Substitutions in a minibinder against an adenosylcobalamin biosynthesis protein

The target is the bifunctional adenosylcobalamin biosynthesis protein from Oceanospirillales.

Target sequence: MLELVLGGVRSGKSQFAEKRLLQAPAPHAYLATADRAFNAKDSDFAARVEAHRQRRPSDWLLIEEPLHLAAAIQSSSAASLLIDCMGVWLTNLLLHTDGEMLEAELNALLALLERCEQRIIIVSSEVGFGVVPAGELSRRFVDQLGLLNQKLAERAERVWLSVAGIAQQIK

Starting binder: MSEEEKIEKIKEYMEFLKDKLKRIIELLLKENGLKDEETKEKIEKEAVDFVLIIIELRFDESDDFDIARDVFLELKKKN

Structure prediction before any mutation:
Amino acid sequence: MLELVLGGVRSGKSQFAEKRLLQAPAPHAYLATADRAFNAKDSDFAARVEAHRQRRPSDWLLIEEPLHLAAAIQSSSAASLLIDCMGVWLTNLLLHTDGEMLEAELNALLALLERCEQRIIIVSSEVGFGVVPAGELSRRFVDQLGLLNQKLAERAERVWLSVAGIAQQIK
Amino acid sequence: MSEEEKIEKIKEYMEFLKDKLKRIIELLLKENGLKDEETKEKIEKEAVDFVLIIIELRFDESDDFDIARDVFLELKKKN
Repeated sequence: MLELVLGGVRSGKSQFAEKRLLQAPAPHAYLATADRAFNAKDSDFAARVEAHRQRRPSDWLLIEEPLHLAAAIQSSSAASLLIDCMGVWLTNLLLHTDGEMLEAELNALLALLERCEQRIIIVSSEVGFGVVPAGELSRRFVDQLGLLNQKLAERAERVWLSVAGIAQQIK
Repeated sequence: MSEEEKIEKIKEYMEFLKDKLKRIIELLLKENGLKDEETKEKIEKEAVDFVLIIIELRFDESDDFDIARDVFLELKKKN
């Protein structure tokens, strides 16, 4: 089962997705796509992690995976996973030295989501309404993220759009 | 947040953002080559713009967003 939570910058999308995760079957996992070294230094991320631990420490799992999402989901023992976020994940892939990794990881993730038994909640950025910088890398990012969001929305049972801290179900 | 905690966050974000900027410049040089000063300027501008995108994505919904952006803009000036 797949839910997709979309939103722009400062939309409340991550907070809403966390509420959806808490309503899904335990054990829960939080899958962070940011670089491991940075996660250790981000005070807001650390506070969010600690709050989950204090609330349900035996059911709470942290997964830090910047690249191989399908493998991380498949190997997880959690019944429900929150993936936060696809925008960061895509930047990791675009900056990776193996230029073929983006397509391979995208295909592996989409195939896994069609067959997995876990409850999956994905946070992704809506960037189609914004101004795109002129550079080719920035345009490639916006184009690829938009296509990824469409493929995720097609597969999702529910799609939410978060605007100004308010999430609306659009599918 | 104490003054010492704020200073430590600034140092951490400076290192993270420098690493991302360096990686993006390396990628753009590999794809375009260093042909002339105009190409060098375009690569640097594109790399700066993409780091700003990373900041918006990574620090989205974080109290540290303004700190991270200001640190990066200061890094840009000191080069």

Every structure and outcome here is a model prediction, not an experimental result.

The first trial makes E46→F + R58→S in the binder, and predicted affinity falls sharply. In the starting design, E46 hydrogen-bonds to the backbone of target E136 and L137, while R58 bonds to target N39 and forms a salt bridge with D42. Neither replacement can keep all of these polar links, and the model finds no reliable binding position. The starting design remains the current lead.

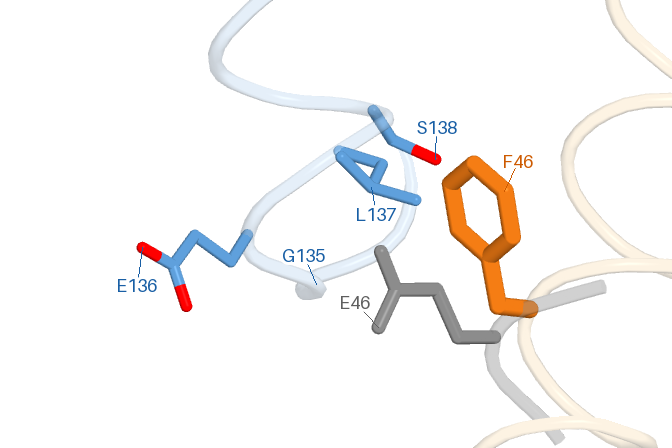
E46→F beside target G135, E136 and L137, with the old side chain gray, the new one orange and target residues blue. Dashes in these pictures mark polar contacts in a single prediction; the text goes by what most predictions agree on, which may be fewer bonds.

With R23→W + R58→F, predicted binding is much weaker. W23 lies against target L95 and T97 but lacks the arginine's hydrogen bond to the L95 backbone. F58 still meets target A34 and F38, without bonding to N39 or D42. Either exchange of polar bonds for aromatic bulk could be responsible, and both are dropped.

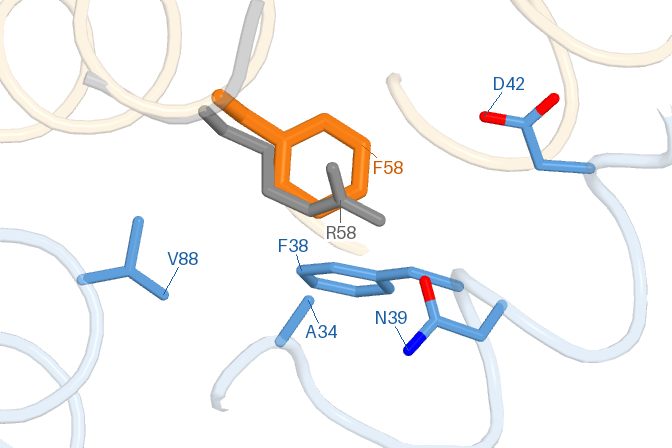
R58→F with target A34, F38, N39 and D42.

The pair K20→D + F50→G sends computed binding far down and is discarded. No dependable complex emerges. Aspartate puts a negative charge where K20 paired with target D35. Glycine removes a ring that rested on target L95, L137 and F141, and may also loosen the binder's second helix.

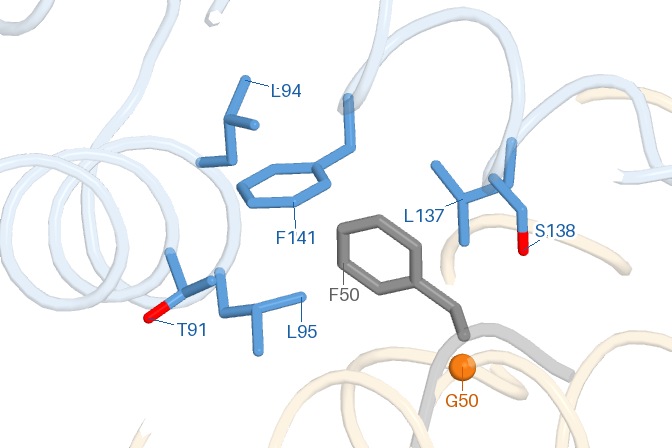
F50→G with target L95, L137, S138 and F141.

Next comes E12→K + R58→H, and predicted affinity rises. In the first helix, E12 lay against target K41, whereas K12 only grazes F38 and D42. The shorter H58 gives up the arginine's contacts and settles on target V88. The contacts do not clearly explain the gain, though a compact ring may fit this spot better. This design becomes the current lead.

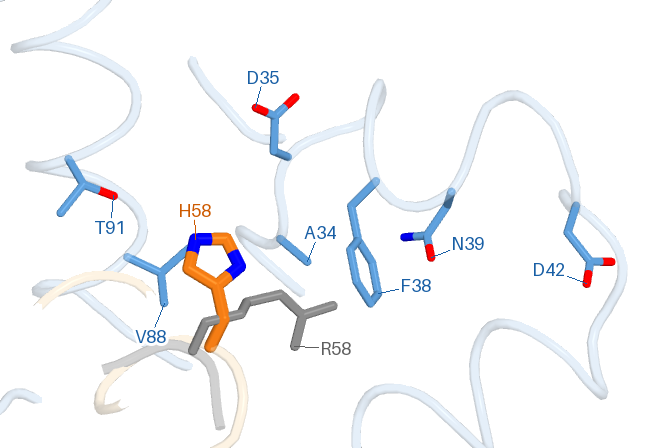
R58→H with target F38, N39, D42 and V88.

For L27→I + E46→D, predicted binding is stronger. Position 27 shifts its hydrophobic contact from target L137 to L95. D46 stays on target G135 but loses the backbone bonds and sits near the like-charged E136. Elsewhere, binder K12 gains a salt bridge to target D42, and binder N32 a hydrogen bond to E136, which may outweigh those costs. Both substitutions join the current lead.

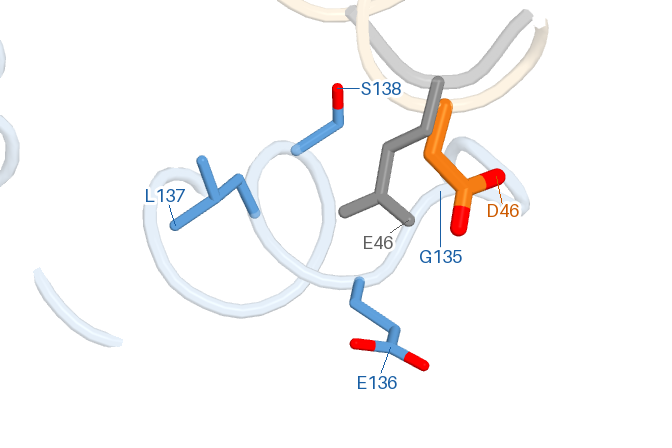
E46→D with target G135, E136 and L137.

L52→Y + E56→Q leaves predicted affinity essentially unchanged. Position 52 has no lasting target contact with either side chain, and position 56 loses only a faint touch on target V9. Both seem peripheral to recognition, and the current lead stays.

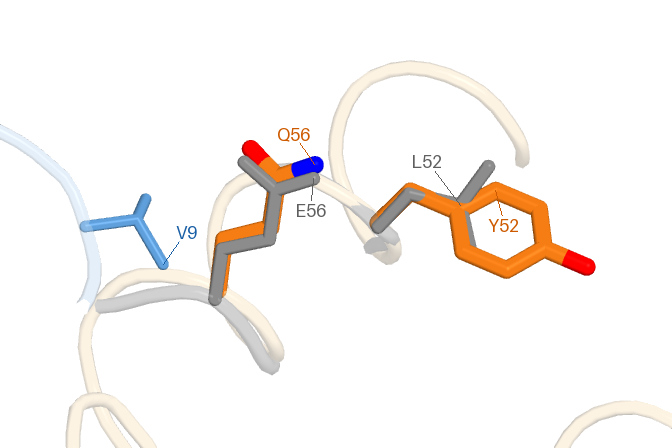
E56→Q and L52→Y, shown with target V9.

E31→F + F59→Y is expected to hurt badly. Binder E31 forms a salt bridge with target R140, which the uncharged phenylalanine cannot replace. F59 rests on target F38, but tyrosine, with its added hydroxyl, does not hold that contact. The two losses cannot be weighed separately, and neither substitution is kept.

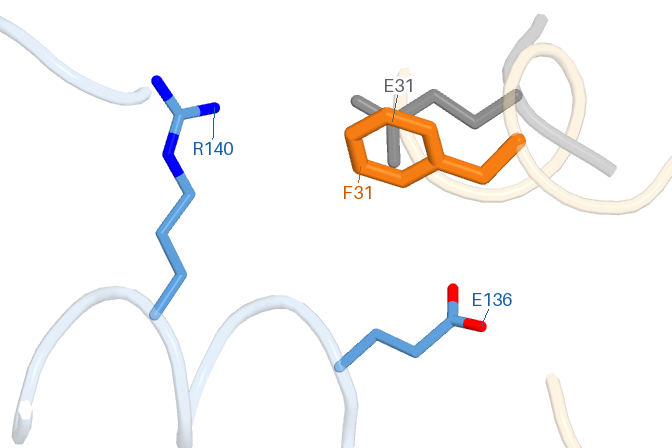
E31→F with target E136 and R140.

Computed binding goes down with K20→Y + L28→K. Y20 leaves target D35 for L95, and K28 forms a salt bridge with target E136. The binder shifts, losing its R23 contacts with target L95 and its K12 bridge to target D42. The new charge pair apparently does not repay those lost, so the current lead stands.

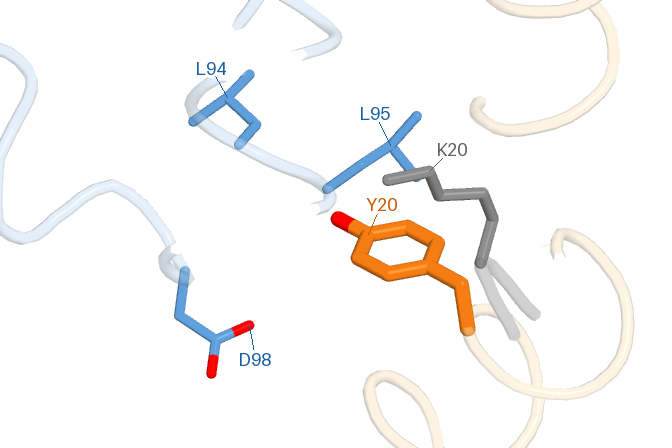
K20→Y with target L94, L95 and D98, the old binder laid onto the new pose.

After E31→Q + H58→R, predicted affinity is much lower. Neutral Q31 loses the bridge to target R140, and arginine moves from target V88 back to A34 and F38. The binder is displaced, and its K12 and K20 salt bridges break. The result fits a preference for both E31 and H58, which are retained, but isolates neither.

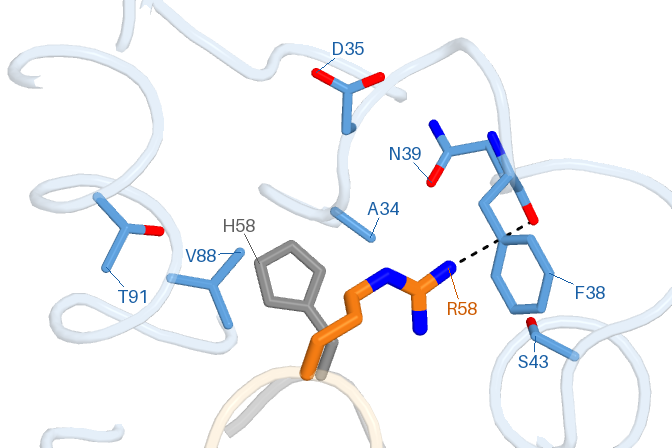
H58→R with target A34, F38 and V88.

The trial of F16→L + E56→I gives weaker predicted binding and is set aside. The F16 ring lies against target D35 and F38, a contact the smaller leucine fails to maintain. I56 gains a hold on target V9. Since position 56 tolerated glutamine earlier, the lost ring is the likelier cause.

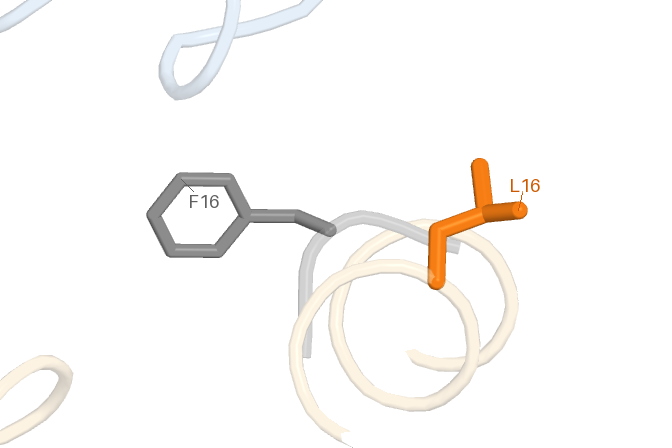
F16→L, with the old binder laid onto the new pose and no target residue close enough to draw.

Predicted affinity falls steeply with I27→Q + I53→Q. Q27 lets go of target L95. Q53 stays on target F141 and adds a hydrogen bond to S138, but the binder moves and loses its bridges to target D35 and D42. Polar amides probably suit this largely hydrophobic surface poorly, and both isoleucines stay.

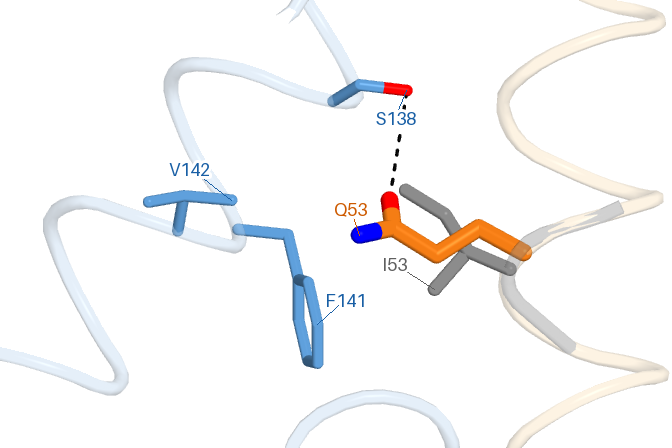
I53→Q with target S138, F141 and V142.

With I24→A + I54→E, computed binding goes down. Alanine scarcely reaches target L95 and L137, which I24 covered, and binder R23 loses its bonds to the target backbone. E54 presses a charge against target T91, near the hydrophobic L95, where shedding water may be costly. The current lead is unchanged.

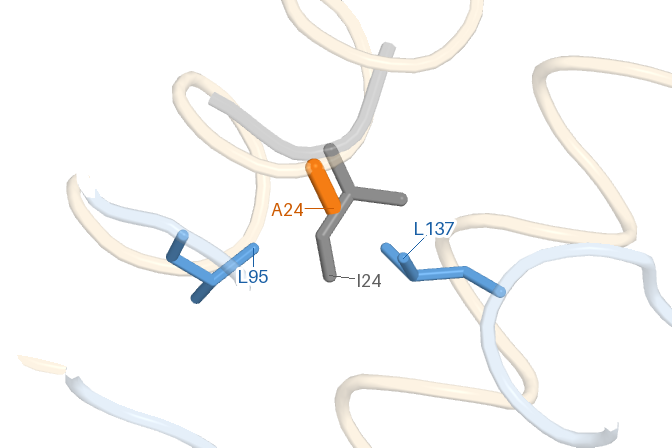
I24→A with target L95 and L137.

E15→W + F50→L makes predicted binding far weaker and is not carried forward. Position 15 stays clear of the target before and after. L50 keeps target L137 and F141 but no longer reaches T91 or L95. This points to position 50, where a hydrophobic side chain apparently also needs the breadth of a ring.

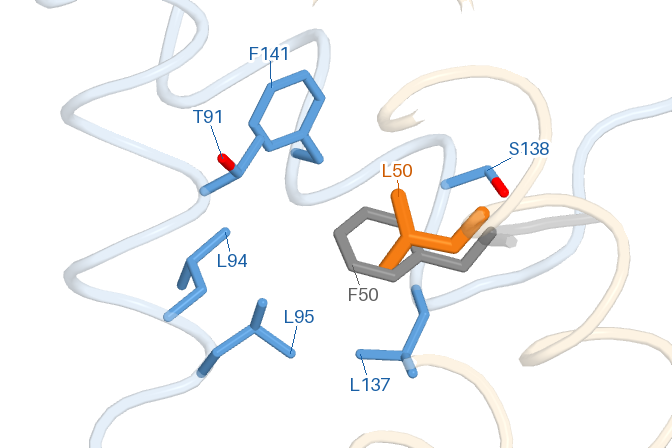
F50→L with target T91, L95, L137 and F141.

Combining L28→M + N32→K lowers predicted affinity greatly. M28 sits more firmly on target L137, but binder I24 loses its contact there. K32 gives up the asparagine's hydrogen bond to target E136 and forms no salt bridge despite the opposite charge. These modest changes do not fully explain so large a drop, and the pair is rejected.

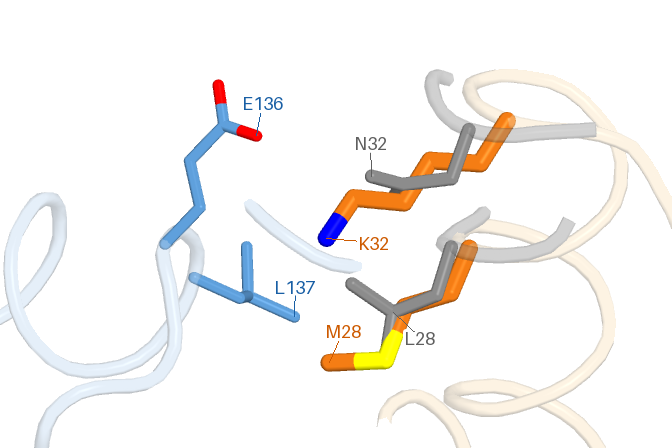
L28→M and N32→K with target E136 and L137.

I27→W + F50→V is expected to hurt severely, and the current lead holds. The model can no longer place the binder with confidence. Tryptophan may crowd target L95, where I27 sat, while valine is probably too short to span the surface under F50, echoing the glycine and leucine trials.

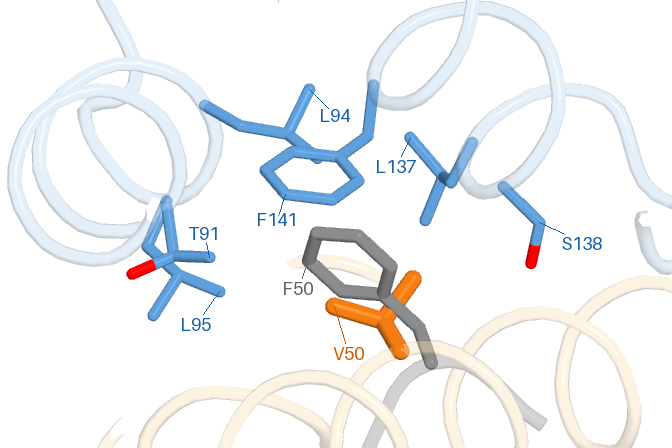
F50→V with target T91, L95, L137 and F141.

With I24→A + E61→N, predicted binding stays about level, so the current lead is kept. A24 again only brushes target L95 and L137. In the binder's loop, N61 bonds to target S14 in place of the glutamate's bond to the G12 backbone. The comparison suggests that I54→E caused the earlier loss with A24, unless N61 is compensating here.

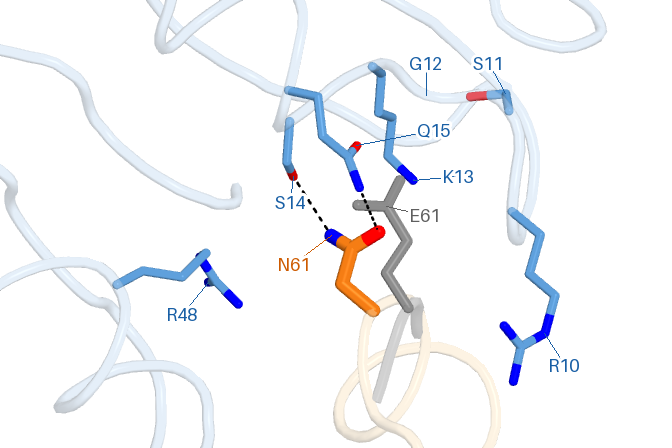
E61→N with target G12, K13 and S14.

The best design overall carries E12→K + L27→I + E46→D + R58→H. Its predicted affinity is higher than the starting design's, and its interface is modelled with confidence.

Final binder: MSEEEKIEKIKKYMEFLKDKLKRIIEILLKENGLKDEETKEKIEKDAVDFVLIIIELHFDESDDFDIARDVFLELKKKN

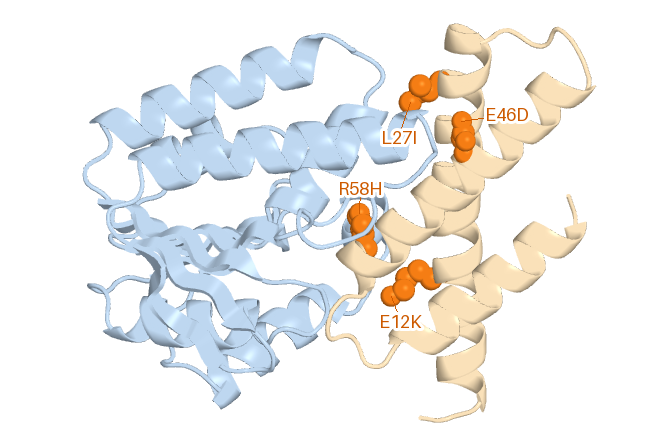
The final complex, with the target pale blue, the binder pale orange and the side chains that differ from the start as orange spheres.

The predictions favor a hydrophobic center on target L95, L137 and F141, covered by the binder's large aromatic F50 and the aliphatic I27, I53 and L57, with I24 seemingly more tolerant. Binder F16 and F59 supply rings against target F38, and the compact H58 sits on target V88.

Around this center, the modelled interface pairs binder K12 with target D42, binder K20 with target D35, and binder E31 with target R140. Binder R23 bonds to the target's L95 and H96 backbone, and binder N32 to target E136. Loop residue D60, never varied, pairs with target K13.

Because substitutions came in pairs, each preference is an inference. On that basis, the predictions argue against shrinking F50 or F16, placing polar side chains at 27 and 53 or a charge at 54, and removing the charges at 20 and 31.